Edits to a minibinder against a putative nucleic-acid-binding protein

The target is a predicted nucleic-acid-binding protein from the Terrabacteria group, implicated in transcription termination.

Target sequence: MKQTKPHLRTCLGCGLETEKRELVRIVRDPDGHVSVDPSGKRSGRGAYVCPKEACFESAIRKSRLGHALRAAVKEEDIERLRIEFEQVAGSDARFGSER

Starting binder sequence: PSFLIPYREDLVFYIKNKEFDYAFRVMDAAVLRMDMRKESGIGYSLEDLRVLLVMIKELEKEESSFNKEQKADLAVIKRVYNEKLKALQ

The predicted pose of the binder on its target:
């Protein structure tokens, strides 16, 4: 019997389908602000990336993040997002060492 | 058989249950997989595009129930399909 998969998401960097708690959420809130969302509970359109630098850079380089959020991600926002992403990927207990 | 068939099965399930946000996530995942296969050299075929088109038509049947964002998402997916069809030929 087919079951729903409400908790699964796909990494924009590598295409891994896994539970959303295994991925870093990047969100565009209703005001258009793009940020990394460690709680997973912020309002807005979300996109998901493995907690690995290679996956973040692939999502940026291939313009996948902007497509997923339905808005271009400006260059000045990219560097801020990179710093936020590295902080969450490196410090969150959900994520192990480099993948 | 097309690698999109499991995605279509998920889509039909979510449409049946009126879970349209999840249905659109399935569409996004399908398109992402197509892009990754092209980038890696595995590629996709006209048969894969035919399955994607069937999935789009299944969503179109429900368009009257979509909110503004969902209607816009459907339009984006239709443009992506047309671009992929042209690129393949």
């Amino acid at each position: 019997m087919k079951q729903t998969k409400p908790h699964l998401r796909t990494c924009l960097g590598c295409g891994l389908e896994t539970e959303k708690r295994e991925l870093v959420r990047i969100v565009r809130d209703p005001d258009g602000h793009v940020s990394v969302d460690p709680s997973g509970k912020r309002s807005g359109r979300g996109a998901y990336v493995c907690p690995k630098e290679a996956c973040f850079e692939s999502a940026i380089r291939k313009s996948r993040l902007g497509h997923a959020l339905r808005a271009a991600v400006k260059e000045e926002d990219i560097e801020r997002l990179r710093i936020e992403f590295e902080q969450v990927a490196g410090s969150d207990a959900r994520f192990g060492s480099e993948r | 058989p097309s690698f999109l068939i499991p995605y279509r099965e998920d889509l039909v399930f979510y449409i049946k249950n009126k879970e349209f946000d999840y249905a659109f996530r399935v569409m996004d995942a399908a398109v992402l997989r197509m892009d990754m296969r092209k980038e890696s050299g595995i590629g996709y075929s006209l048969e894969d595009l035919r399955v994607l088109l069937v999935m789009i038509k299944e969503l179109e049947k429900e368009e009257s129930s979509f909110n503004k964002e969902q209607k816009a998402d459907l339009a984006v997916i239709k443009r992506v399909y047309n671009e992929k069809l042209k690129a393949l030929q």

However plausible, the structures and binding effects described here are all computed predictions, not measurements.

1. The first mutant combines Y22R in helix 2 with D73E in helix 4. Binder Y22 rests on target P6, and binder D73 forms salt bridges with target R45 and R70. After these edits, the binder is predicted to bind more loosely than the starting design, which is retained. No reliable bound arrangement emerges. Added positive charge may suit this basic target poorly, or the longer glutamate may misplace its carboxylate.

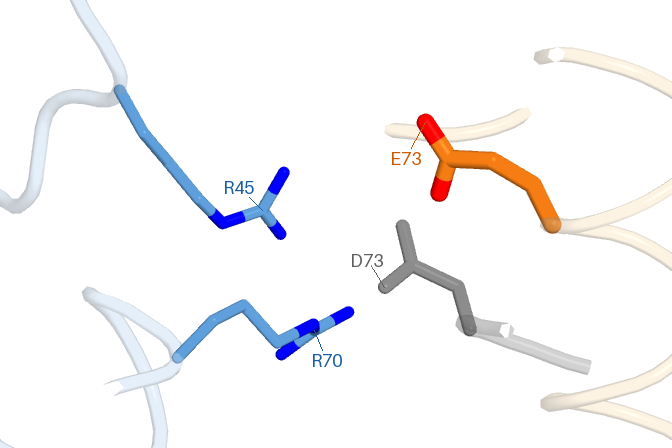
D73E beside target R45 and R70, with the old side chain gray, the new one orange and target residues blue. Only one of the repeated predictions is pictured each time, with dashes for its possible hydrogen bonds; a bond that most other predictions lack is treated as absent in the text.

2. D10M replaces a helix 1 aspartate paired with target K2, while R33K replaces a helix 2 arginine hydrogen-bonded to the backbone of target G15. The net prediction is improved binding, and both edits are carried forward. M10 lies against target K5, K33 grazes target G15 and E17, and binder Y14 and Y22 gain contact with target H7. This new packing may outweigh the lost polar bonds, although neither edit is tested alone.

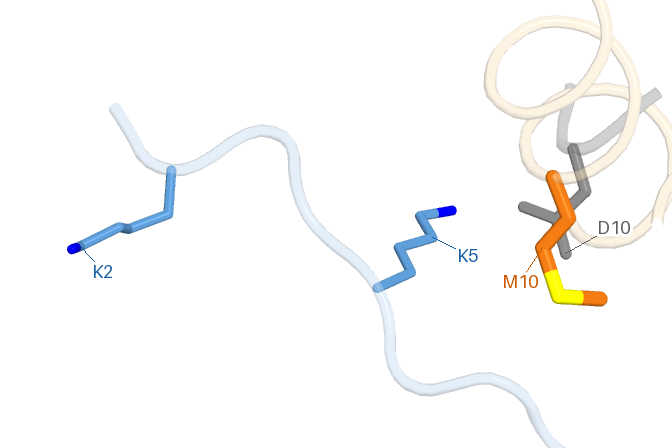
D10M with target K2 and K5.

3. E9Y alters a helix 1 residue with no lasting target contact, and R25M a helix 2 arginine lying against the like-charged target R9. Their predicted effect, relative to the best design so far, is essentially nil, and neither is kept. Y9 finds no partner and M25 still touches target R9, but binder Y14 and Y22 release target H7. That loss may cancel any relief from repulsion.

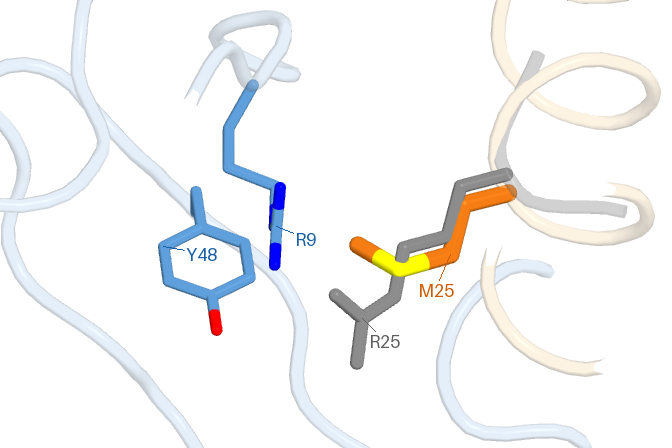
R25M with target R9 and Y48.

4. Y7W changes a helix 1 tyrosine hydrogen-bonded to target E17. E39R changes a helix 2 glutamate that touches target K62 and pairs with target R64. This mutant is predicted to bind the target far worse and is discarded. Its placement is uncertain, but tryptophan lacks the tyrosine hydroxyl and arginine would face positive charges, so either edit could be responsible.

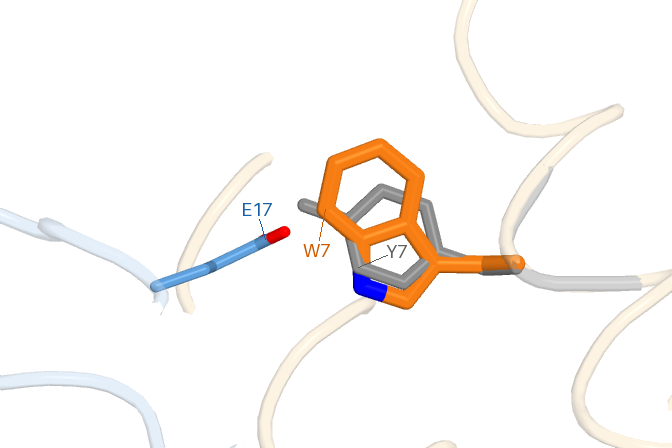
Y7W near target E17, with the mutant laid onto the earlier design's pose.

5. E9Y returns, now with Y22D. Binder E9 has no stable partner, whereas Y22 packs against and hydrogen-bonds to target H7. For this mutant, we would expect stronger binding than for the best design so far, and both edits are adopted. Y9 meets target M1, D22 brushes target R9, and binder R25 gains a hydrogen bond to the backbone of target L8, though binder Y14 leaves target H7. An acid at binder position 22 plausibly eases repulsion between binder R25 and target R9.

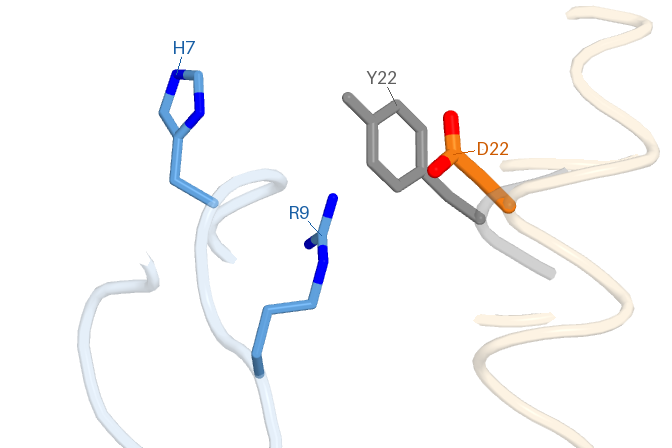
Y22D with target H7 and R9.

6. Y14K replaces a helix 1 tyrosine in light contact with target K5 and P6, and M36K a helix 2 methionine seated on target C14, G15 and R64. After these edits, the binder is predicted to bind far more loosely, so both are dropped. The complex cannot be modelled with confidence. Each lysine would bring positive charge near a basic target residue, a possible cause.

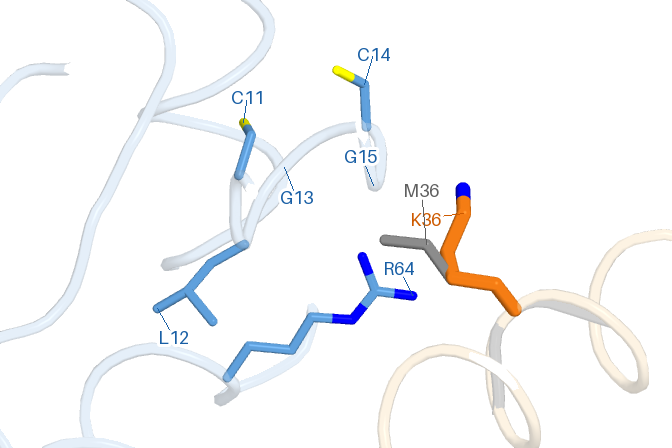
M36K, overlaid on the earlier design's pose, with target C11 through G15 and R64.

7. M55F in helix 3 and Q70N in helix 4 alter residues without persistent target contacts. On balance, predicted binding improves, and this mutant becomes the best design so far. Neither new side chain engages the target steadily, so the contacts do not explain the gain.

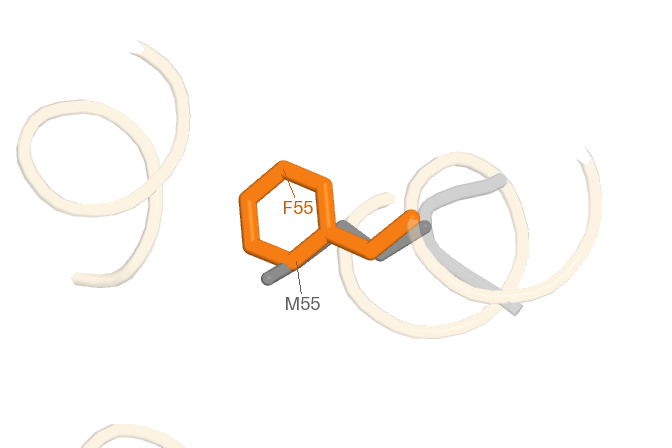
M55F, with no target residue close enough to be drawn.

8. R25D and D73R each reverse a charge. Binder R25 contacts target R9 and the L8 backbone, while D73 pairs with target R45 and R70. The expected effect is to reduce binding sharply, and the mutant is set aside. No dependable pose is found. Repulsion between binder R73 and the target arginines is a likely cause, although R25D may contribute.

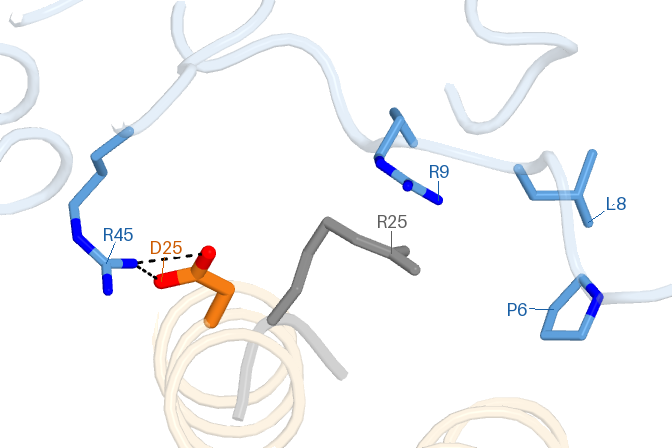
R25D with target P6, L8, R9 and R45.

9. Y14P removes a tyrosine that now rests on target P6 and hydrogen-bonds to its backbone, and D73Y removes the acid facing target R45 and R70. The mutant is predicted to bind far worse and is not kept. P14 makes no steady contact, while Y73 packs and hydrogen-bonds with target R45. Binder E69 loses its salt bridge to R45, and binder L32 parts from target R64. Tyrosine probably substitutes poorly for a charge, and proline may distort helix 1.

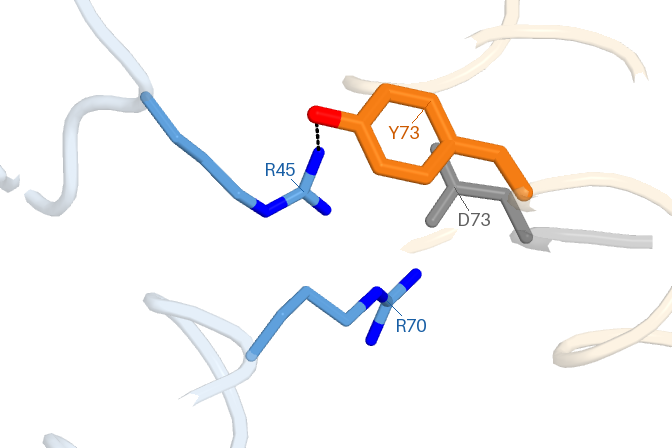
D73Y with target R45 and R70.

10. I5N changes a helix 1 residue with no regular target partner, and R25M again replaces the arginine beside target L8 and R9. We would expect binding on par with the best design so far, which stands. N5 remains unengaged, and M25 lies against target R9 and Y48. Binder M10 reaches target P6, and binder F13 and E19 reach target K5. These contacts may compensate for the lost backbone hydrogen bond.

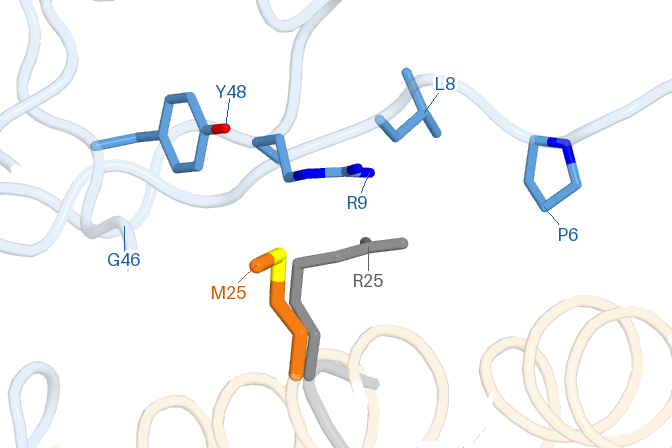
R25M with target P6, L8, R9, G46 and Y48.

11. Y7L replaces the tyrosine bonded to target E17, and L32E a helix 2 leucine nestled among target T10, L12 and R64. After these edits, modelled binding is much looser, and both are rejected. The binder has no convincing placement. Leucine cannot supply the tyrosine's hydrogen bond, and burying glutamate against target L12 may be costly even with R64 nearby.

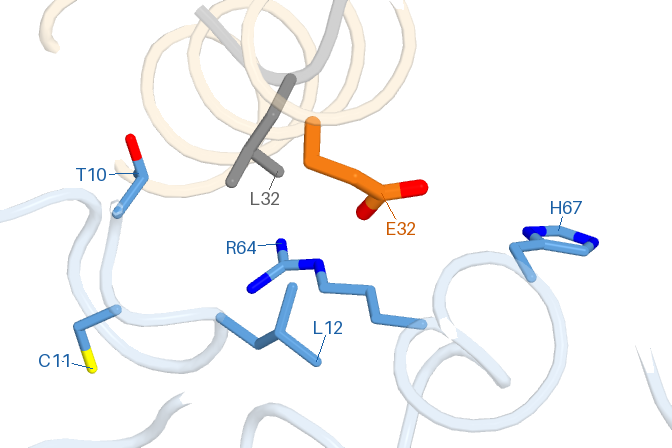
L32E with target T10, C11, L12, R64 and H67.

12. D28H in helix 2 and D73F in helix 4 replace aspartates that each pair with target R45 and R70. The computed result is much poorer binding, and neither edit is retained. The binder shifts, setting H28 on target A68 and F73 on target R70. It gains contacts with target K5, P6 and G15, but its L32 leaves target T10. The new contacts apparently cannot replace the salt bridges.

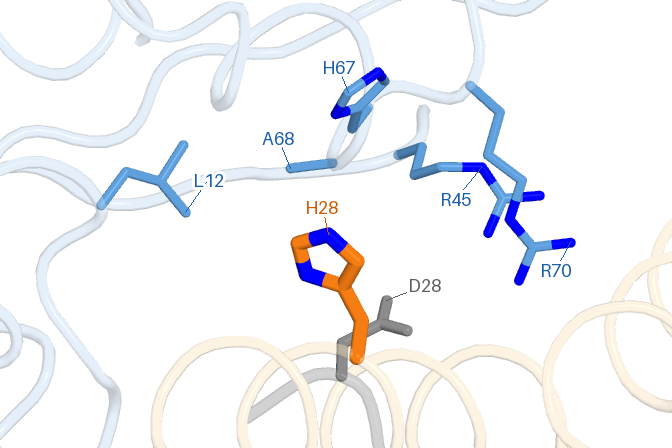
D28H with target L12, R45, H67, A68 and R70.

13. E69N and D73R both lie in helix 4, where E69 pairs with target R45 and D73 with target R45 and R70. Their modelled effect is to weaken binding greatly, leaving the best design so far unchanged. No trustworthy complex results, plausibly because an acidic patch turns positive opposite the target arginines.

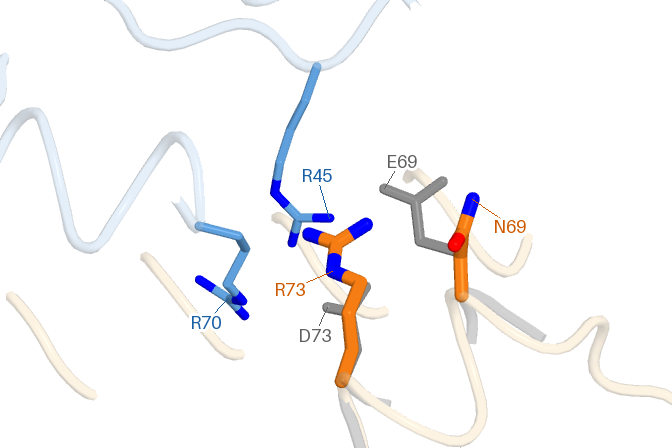
D73R and E69N, superposed on the earlier design's pose, with target R45 and R70.

14. Y14M replaces the tyrosine on target P6, and E39F the glutamate now salt-bridged to target K62 and R64. This mutant is predicted to bind much worse and is abandoned. Its binding mode is unresolved. Losing the tyrosine's hydrogen bond, the glutamate's charge or both could account for the decline.

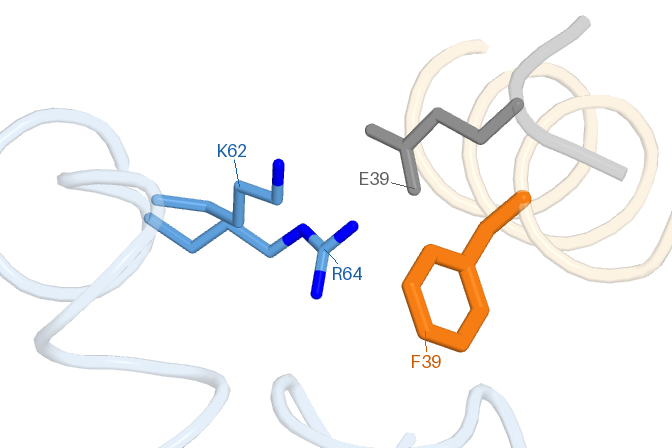
E39F with target K62 and R64.

15. F13D changes a helix 1 ring resting on target P6, and D28S an aspartate paired with target R45 and R70. We would expect far weaker binding than for the best design so far, so neither is adopted. D13 touches target T4, while S28 holds no stable contact. Lost nonpolar packing and lost charge pairing are both credible causes.

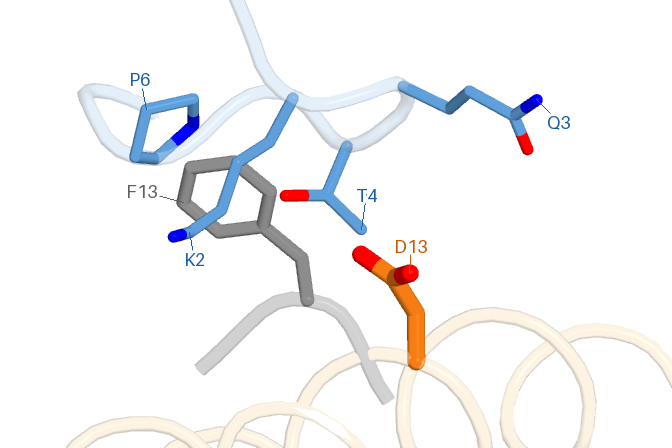
F13D with target K2, Q3, T4 and P6.

16. Y9E restores glutamate where tyrosine now only skims target T4, and V54L alters a helix 3 residue without a steady partner. After these edits, the binder is expected to bind about as before, and they are not kept. E9 lies against target K2, while L54 remains unengaged. This tolerance suggests, without isolating it, that Y22D matters more than E9Y in the fifth mutant.

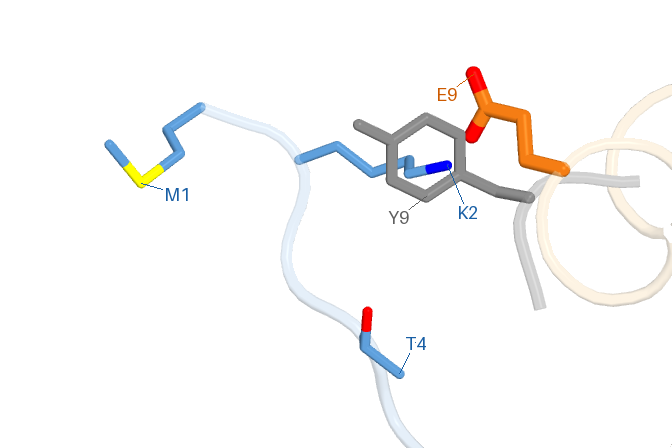
Y9E with target M1, K2 and T4.

The best design overall is the seventh mutant, which carries E9Y, D10M, Y22D, R33K, M55F and Q70N. Its interface is confidently modelled, and it is predicted to bind far better than the starting design.

Final binder sequence: PSFLIPYRYMLVFYIKNKEFDDAFRVMDAAVLKMDMRKESGIGYSLEDLRVLLVFIKELEKEESSFNKENKADLAVIKRVYNEKLKALQ

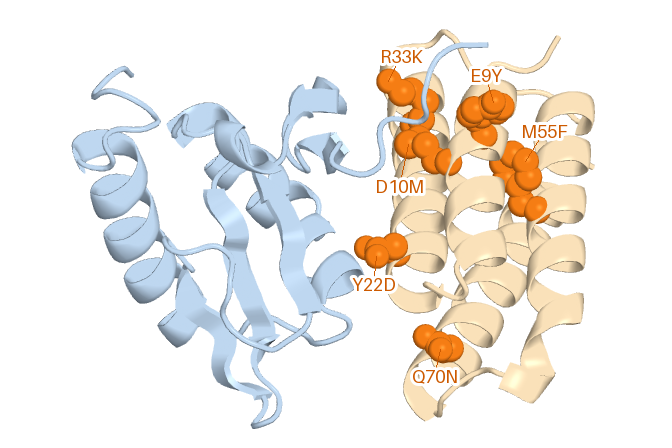
The final complex, with the target pale blue, the binder pale orange and side chains that differ from the start as orange spheres.

The predictions favor a binder that meets this target's basic residues with acids: D28 and D73 against target R45 and R70, E69 against target R45, and E39 against target K62 and R64. They also favor nonpolar L32 on target T10 and L12, nonpolar M36 on target C14 and G15, aromatic F13 and Y14 on target P6, and a hydrogen-bonding Y7 at target E17. An acid appears useful at binder position 22, while position 9 accepts glutamate or tyrosine and position 25 arginine or methionine. Because the edits come in pairs, these individual preferences remain inferences. The predictions disfavor neutralizing or reversing the salt-bridging acids, placing charges at binder positions 13, 32 or 36, and giving up the tyrosines at positions 7 and 14.